Q: The target is a DUF6262 family protein from Arthrobacter, possibly just one domain of it: MRGNPENLRQAARAKHDAALLRAEKGLKAVLRAQEPVTFEGVAAAGGVSKDFLYRIPELRARITKLREQQLPTRRTFITSQYAEASELDTSSIVRTLTAKLATERASHRQELAELNQALAAAHGQILALKRRLPNAESGDGHHISG

The starting design is an 86-residue minibinder: SAEEFEELIDELLDKDIDDLDIIIEIGKAAPGVENINILKFLLFLAKFVYDQMPEYSEENDRIYDEVEEKFEELLEKLEEEEEEES

Backbone model:
């Protein structure tokens, strides 16, 4: 009985199915509690890993969709938290983060421009080399120096 | 200002930026903050950014956990100090 490959496969399927059931119950629990739908929250409520949730396409899609639907409410909540904590220090931190984002966007654009320039140069070198090949110059395909 | 914050949220929802870099930057702002409410807000903002990430990786999860642990340690320390003053 030990080491039967079919028994091992059946045990693995049962473990997966049990985890899936727990994950679905976790999502329902989060919804019943009217809590934010997040991968962390559903994983905790269902006793499964976040990695498991991301690997199950239907669950990933449902959680992502619910998260998107809740985004306006979460945005309003965060804005109210900012307003309650809006001291000079908080405004300074927000400005620092905004400046960091602008810097990263500029750096990303520069990197893309450099990569596009390198790609264009590489294409030009390939085309130049193709023009120097005897077969590429033949045109008829019968130019043989033989 | 509230307008600046709304602009920041719009930027965070635009997926042109590496969300993990933003989380790390929020974590760098935590040392030196003495207001419990500001630390709670920053931790909540880091959680919000992390929760919006489209992909999972074990390395990103580890890095986020380190940032969260730093905030929780600082909050525990400041909450302890506030209770003693009461």

How does it sit?

A: Its first three helices lie against a helical stretch of the target, from about L71 to R105, with nonpolar side chains on the target's I78, Y82, I93, V94, L97 and L101. Binder acids pair with nearby target arginines, and a binder loop reaches the target's K50 to R60. All structures and binding effects here are computed, and none has been tested experimentally.

Q: How does L42→V/Y50→F rate?

A: Most likely very harmful: the prediction finds no reliable pose. Binder L42, in helix 3, rests on target I93, while binder Y50 only grazes target K50. Valine shortens the reach and phenylalanine removes a hydroxyl, but their effects cannot be separated.

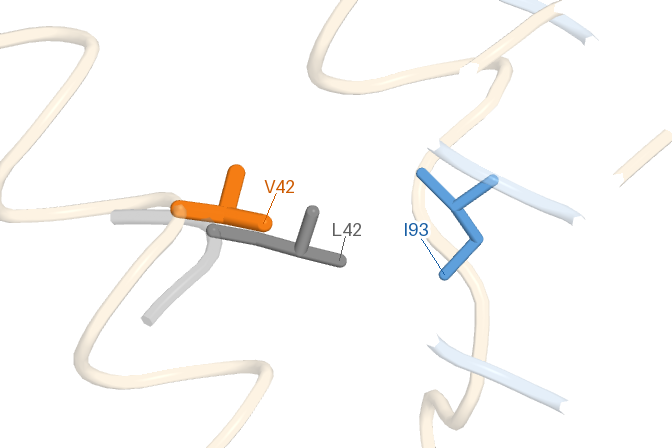
L42→V is overlaid on the earlier pose beside target I93, with the old side chain gray, the new one orange and target residues blue. In every panel, a dashed line is a polar contact in that particular model; the text counts only contacts that most of the models share.

Q: Would one expect F5→I to bind less well than the starting design?

A: No, better binding is predicted. In helix 1, isoleucine keeps the ring's contacts with target I78, T79 and Y82, giving up V94. Binder E4 gains hydrogen bonds to target Y82 and S91, so the smaller side chain may let the helix settle better. This becomes the template, the best design so far, on which further mutations are made.

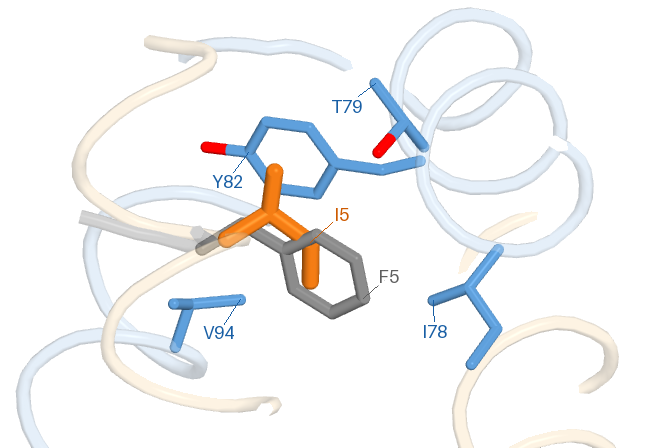
F5→I is shown with target I78, T79, Y82 and V94.

Q: Should E6→Y/F48→E count as a gain in binding?

A: No, it is a large predicted loss. Tyrosine still touches target R75 but cannot keep binder E6's salt bridge. In helix 3, binder F48 covers target L71, R74 and I78, whereas glutamate retains only L71. The pose shifts, and either mutation could be responsible.

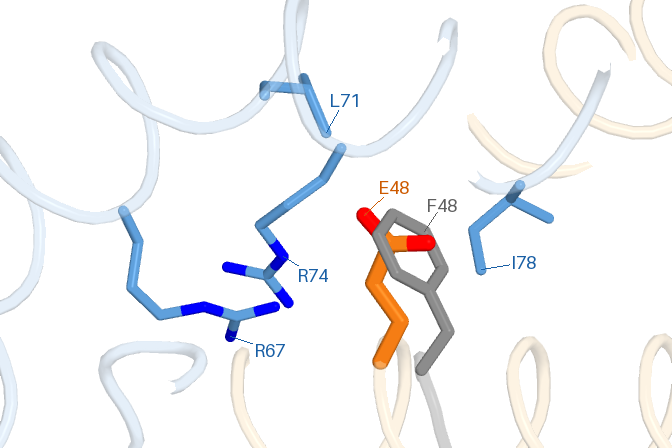
F48→E is shown with target R67, L71, R74 and I78.

Q: Does D16→Q/Y56→S hurt binding?

A: Yes, badly, according to the prediction, which yields no dependable pose. Both are binder loop residues: D16 contacts target R105 and H108 and forms a salt bridge with R109, while Y56 lies against target K50, D51 and Y54. Losing the charge, the broad ring or both could explain it.

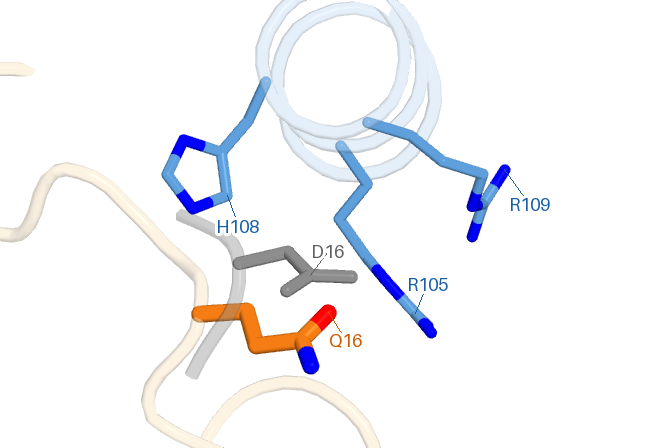
D16→Q is shown with target R105, H108 and R109.

Q: Briefly, what is the expected effect of K70→E?

A: Essentially none. This position in binder helix 4 makes no lasting target contact with either charge, which probably explains the indifference. The template keeps lysine.

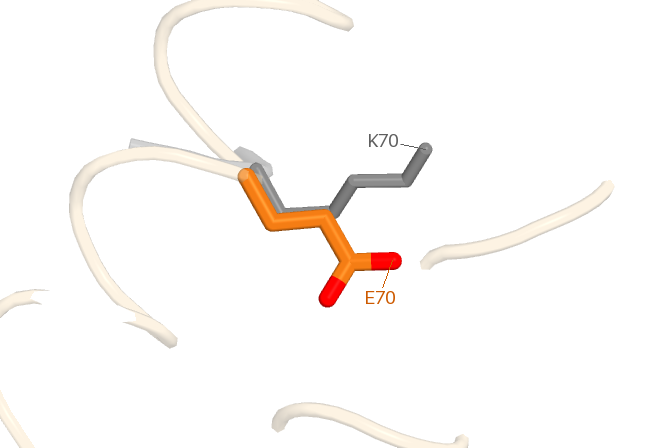
K70→E is shown with no target residue near enough to draw.

Q: Does D51→S/E55→I strengthen the binder's hold?

A: No, the modelled hold is far weaker, with no trustworthy pose. Binder D51, in helix 3, touches target T38, makes a backbone hydrogen bond with R67 and pairs with R74. Binder E55, in the following loop, just brushes target Y54 and R60. Serine's inability to form the salt bridge is a plausible cause, though it is not isolated.

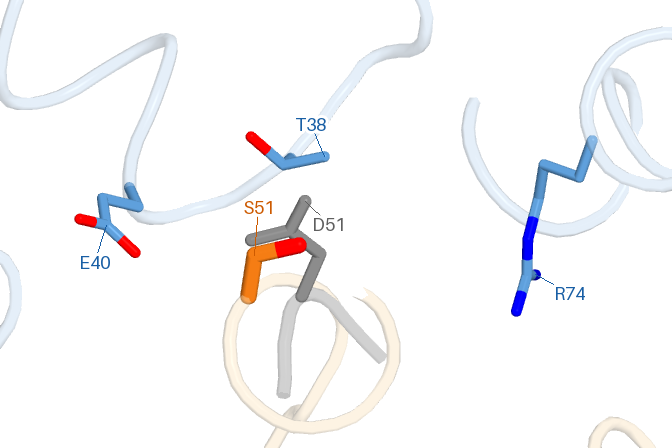
D51→S is shown with target T38, E40 and R74.

Q: How would you rate I26→L?

A: Harmful, the prediction suggests. Both side chains touch target L97 from binder helix 2, so that contact does not explain it. Elsewhere, binder S1 gains a hydrogen bond, but binder E4, E11 and I17 each lose a contact. The different branching may subtly alter the fit, and isoleucine stays.

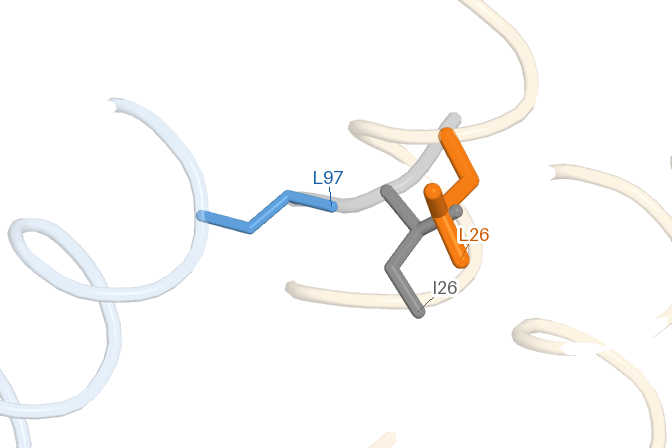
I26→L is shown with target L97.

Q: Is S1→F/D51→N predicted to bind less well than the template?

A: Yes, much weaker binding is predicted, and no convincing pose emerges. Binder S1 makes a backbone hydrogen bond with target Y82, and phenylalanine adds bulk there. Asparagine keeps binder D51's shape but lacks the charge that pairs with target R74. Both replacements of D51 thus point toward needing an acid, although each comes with a second mutation.

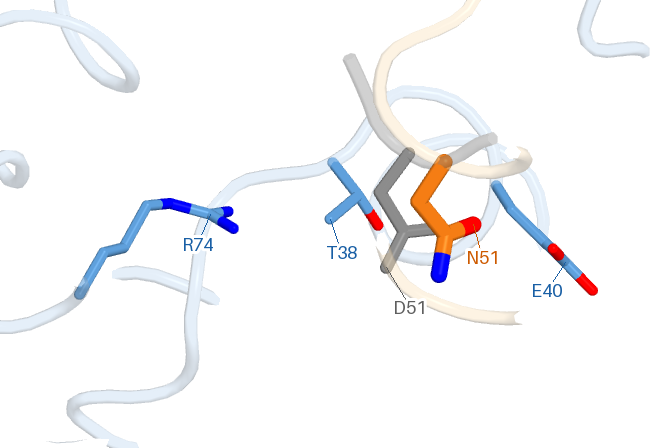
D51→N is shown with target T38, E40 and R74.

Q: Is I17→V/F48→E a gain-of-binding variant?

A: No, it is predicted to lose heavily, leaving no reliable pose. Binder I17 reaches from a loop onto target L101 and R105, and valine is a carbon shorter. The binder's F48 ring also goes, so valine's own effect is unknown.

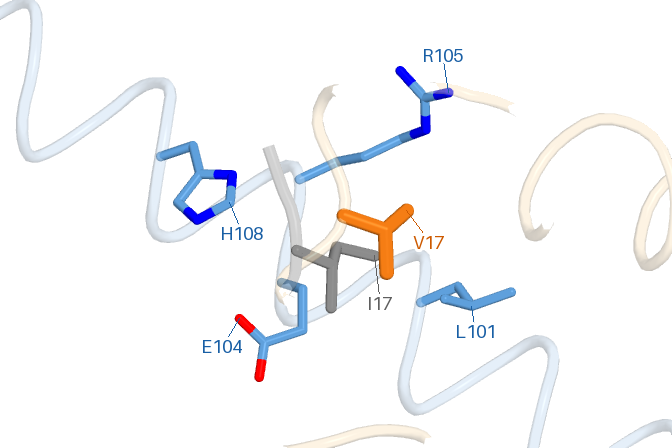
I17→V is shown with target L101, E104, R105 and H108.

Q: Does F48→E by itself hurt?

A: Yes, severely: the modelling again cannot place the binder with confidence. This mutation alone is therefore enough for a large predicted loss. Despite the target arginines nearby, the surface formed by target L71 and I78 is nonpolar, and a carboxylate is presumably a poor cover for it.

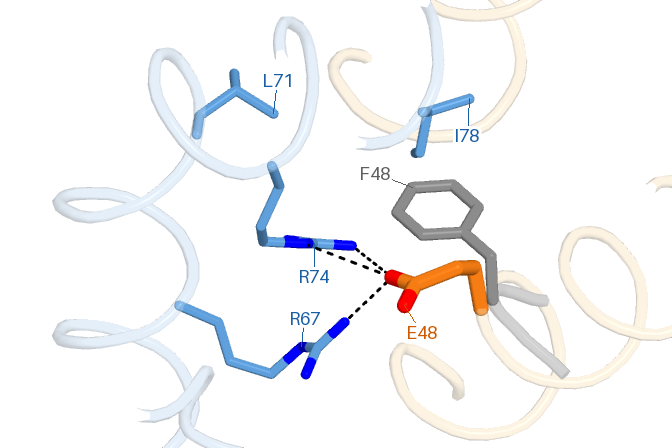
F48→E is shown with target R67, L71, R74 and I78.

Q: In short, what should L8→I do?

A: It is expected to diminish binding sharply, with no dependable pose. Binder L8 fits against target V94 and L97 from helix 1. Isoleucine is just as large and nonpolar but branches closer to the backbone, so shape appears to matter here.

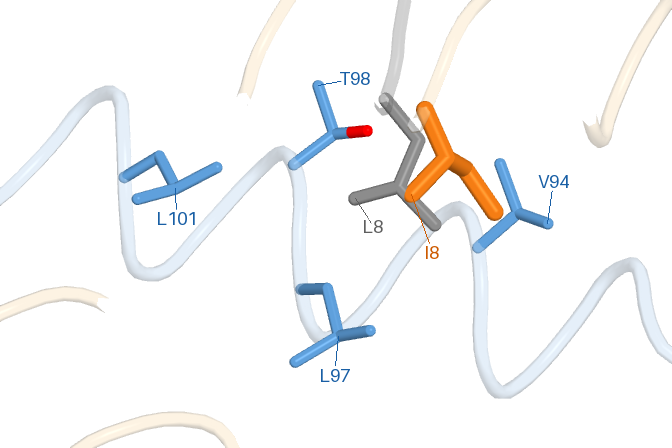
L8→I is shown with target V94, L97, T98 and L101.

Q: Does I38→L/F44→V tighten the hold?

A: Yes, stronger binding is predicted. Both lie in binder helix 3. Position 38 keeps target T90 and trades charged D89 for I93, a more natural partner for a nonpolar side chain. Valine at 44 retains target F77 and I78 and adds Q81, so a ring seems unnecessary there. Neither mutation can be credited alone, and both join the template.

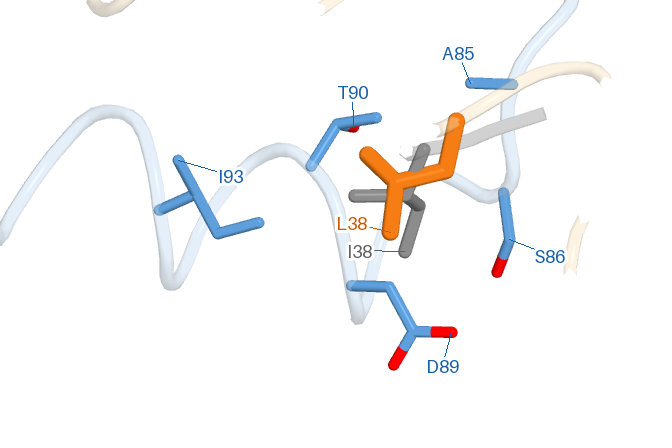
I38→L is shown with target A85, S86, D89, T90 and I93.

Q: How does A2→L/D19→L rate as a modification?

A: Beneficial, in the prediction. In helix 1, binder A2 hardly reaches target Y82, whereas leucine rests on T79. In helix 2, binder D19 has no stable contact, and leucine skims target L101. Binder D16 also gains a salt bridge with target R105. Extra nonpolar coverage at the edges may help, though each mutation's share is unknown. Both are carried forward.

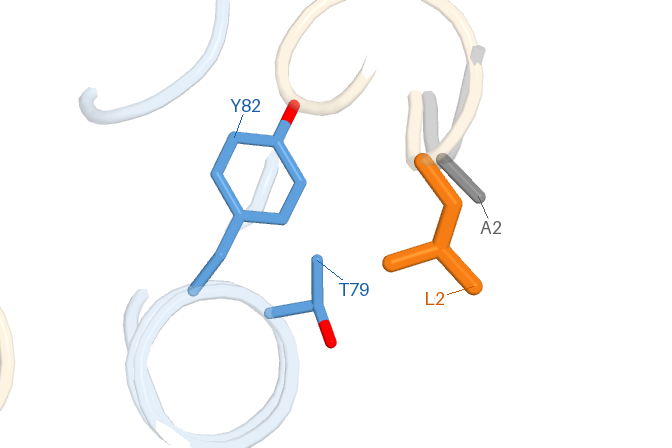
A2→L is shown with target T79 and Y82.

Q: Would I17→T/F48→G be expected to bind less well than this template?

A: Yes, far less well in the model. Binder I17 now touches target L101, E104, R105 and H108, and the smaller, polar threonine keeps only E104. Glycine at 48 loses target L71 and I78, and the pose shifts. Both mutations remove nonpolar surface, so both may contribute.

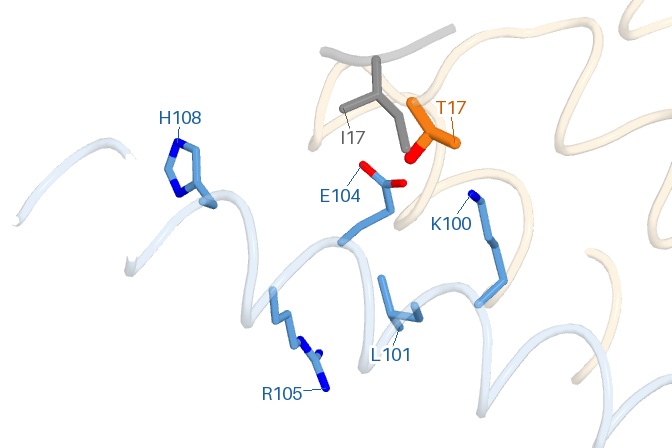
I17→T is shown with target K100, L101, E104, R105 and H108.

Q: Should E34→K/F48→E be considered a gain?

A: No, predicted binding falls steeply. Binder loop position 34 has no persistent target contact before or after. Glutamate at 48 keeps target L71 and finds a salt bridge with R75, but loses I78 as the pose moves. The new ion pair apparently cannot make up for the ring.

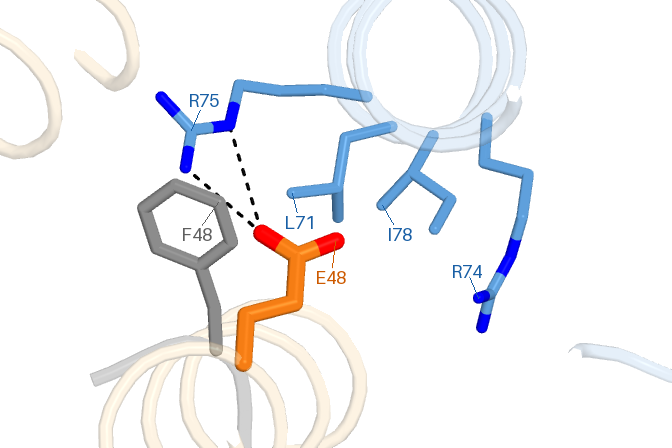
F48→E is shown with target L71, R74, R75 and I78.

Q: Does E6→Y/F48→E hurt on the current template?

A: Yes, it is predicted to weaken binding, though by a smaller margin than on the earlier template. Binder position 6 still touches target R75 but loses the salt bridge and its contact with T79. Glutamate at 48 pairs with target R75 instead and lets go of I78. The pose shifts, and binder S1 loses backbone hydrogen bonds with target Y82, E87 and S91.

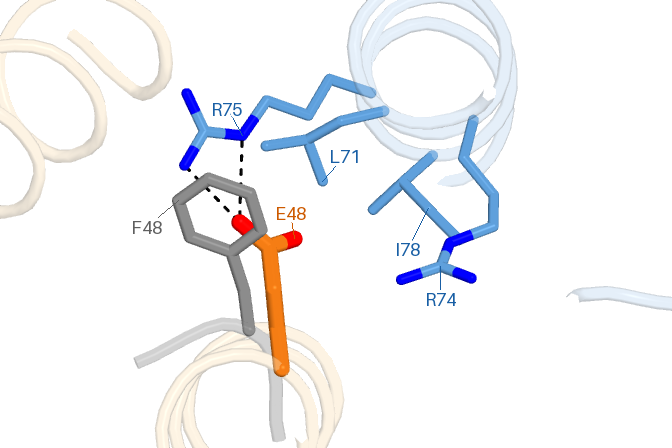
F48→E is shown with target L71, R74, R75 and I78.

Q: Which design comes out best?

A: The one carrying A2→L/F5→I/D19→L/I38→L/F44→V, predicted to bind far better than the start, with a confidently modelled interface: SLEEIEELIDELLDKDIDLLDIIIEIGKAAPGVENINLLKFLLVLAKFVYDQMPEYSEENDRIYDEVEEKFEELLEKLEEEEEEES

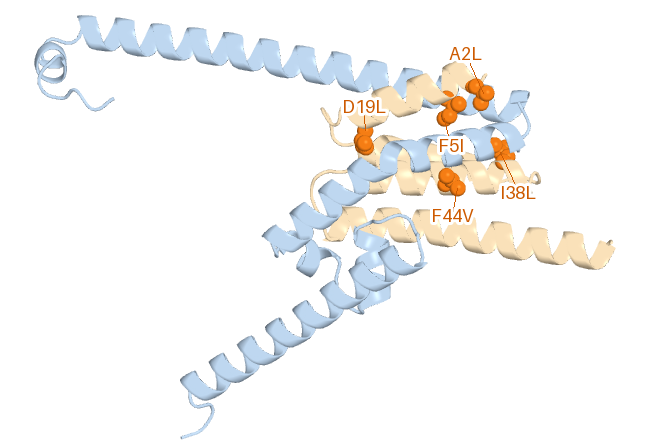
The whole final complex has the target in pale blue, the binder in pale orange and the side chains that differ from the start as orange spheres.

Q: What does this target want from a binder?

A: The predictions favor closely fitted nonpolar side chains along its helical face. Single mutations support binder F48 over target L71 and I78, L8 against V94 and L97, I26 on L97, and I5 against I78 and Y82. Paired mutations suggest leucines at binder positions 2, 19 and 38, valine at 44, and keeping I17 and L42.

Around that core, the models favor binder acids facing target arginines, namely E6 at R75, D16 at R105 and D51 at R74, along with the binder's Y56 ring beside target Y54. The evidence for these also comes only from pairs.

The predictions argue against an acid at binder position 48, and probably against glycine there or neutralizing those salt bridges. They also caution against treating leucine and isoleucine as interchangeable, since the swaps at binder positions 8 and 26 both cost predicted binding.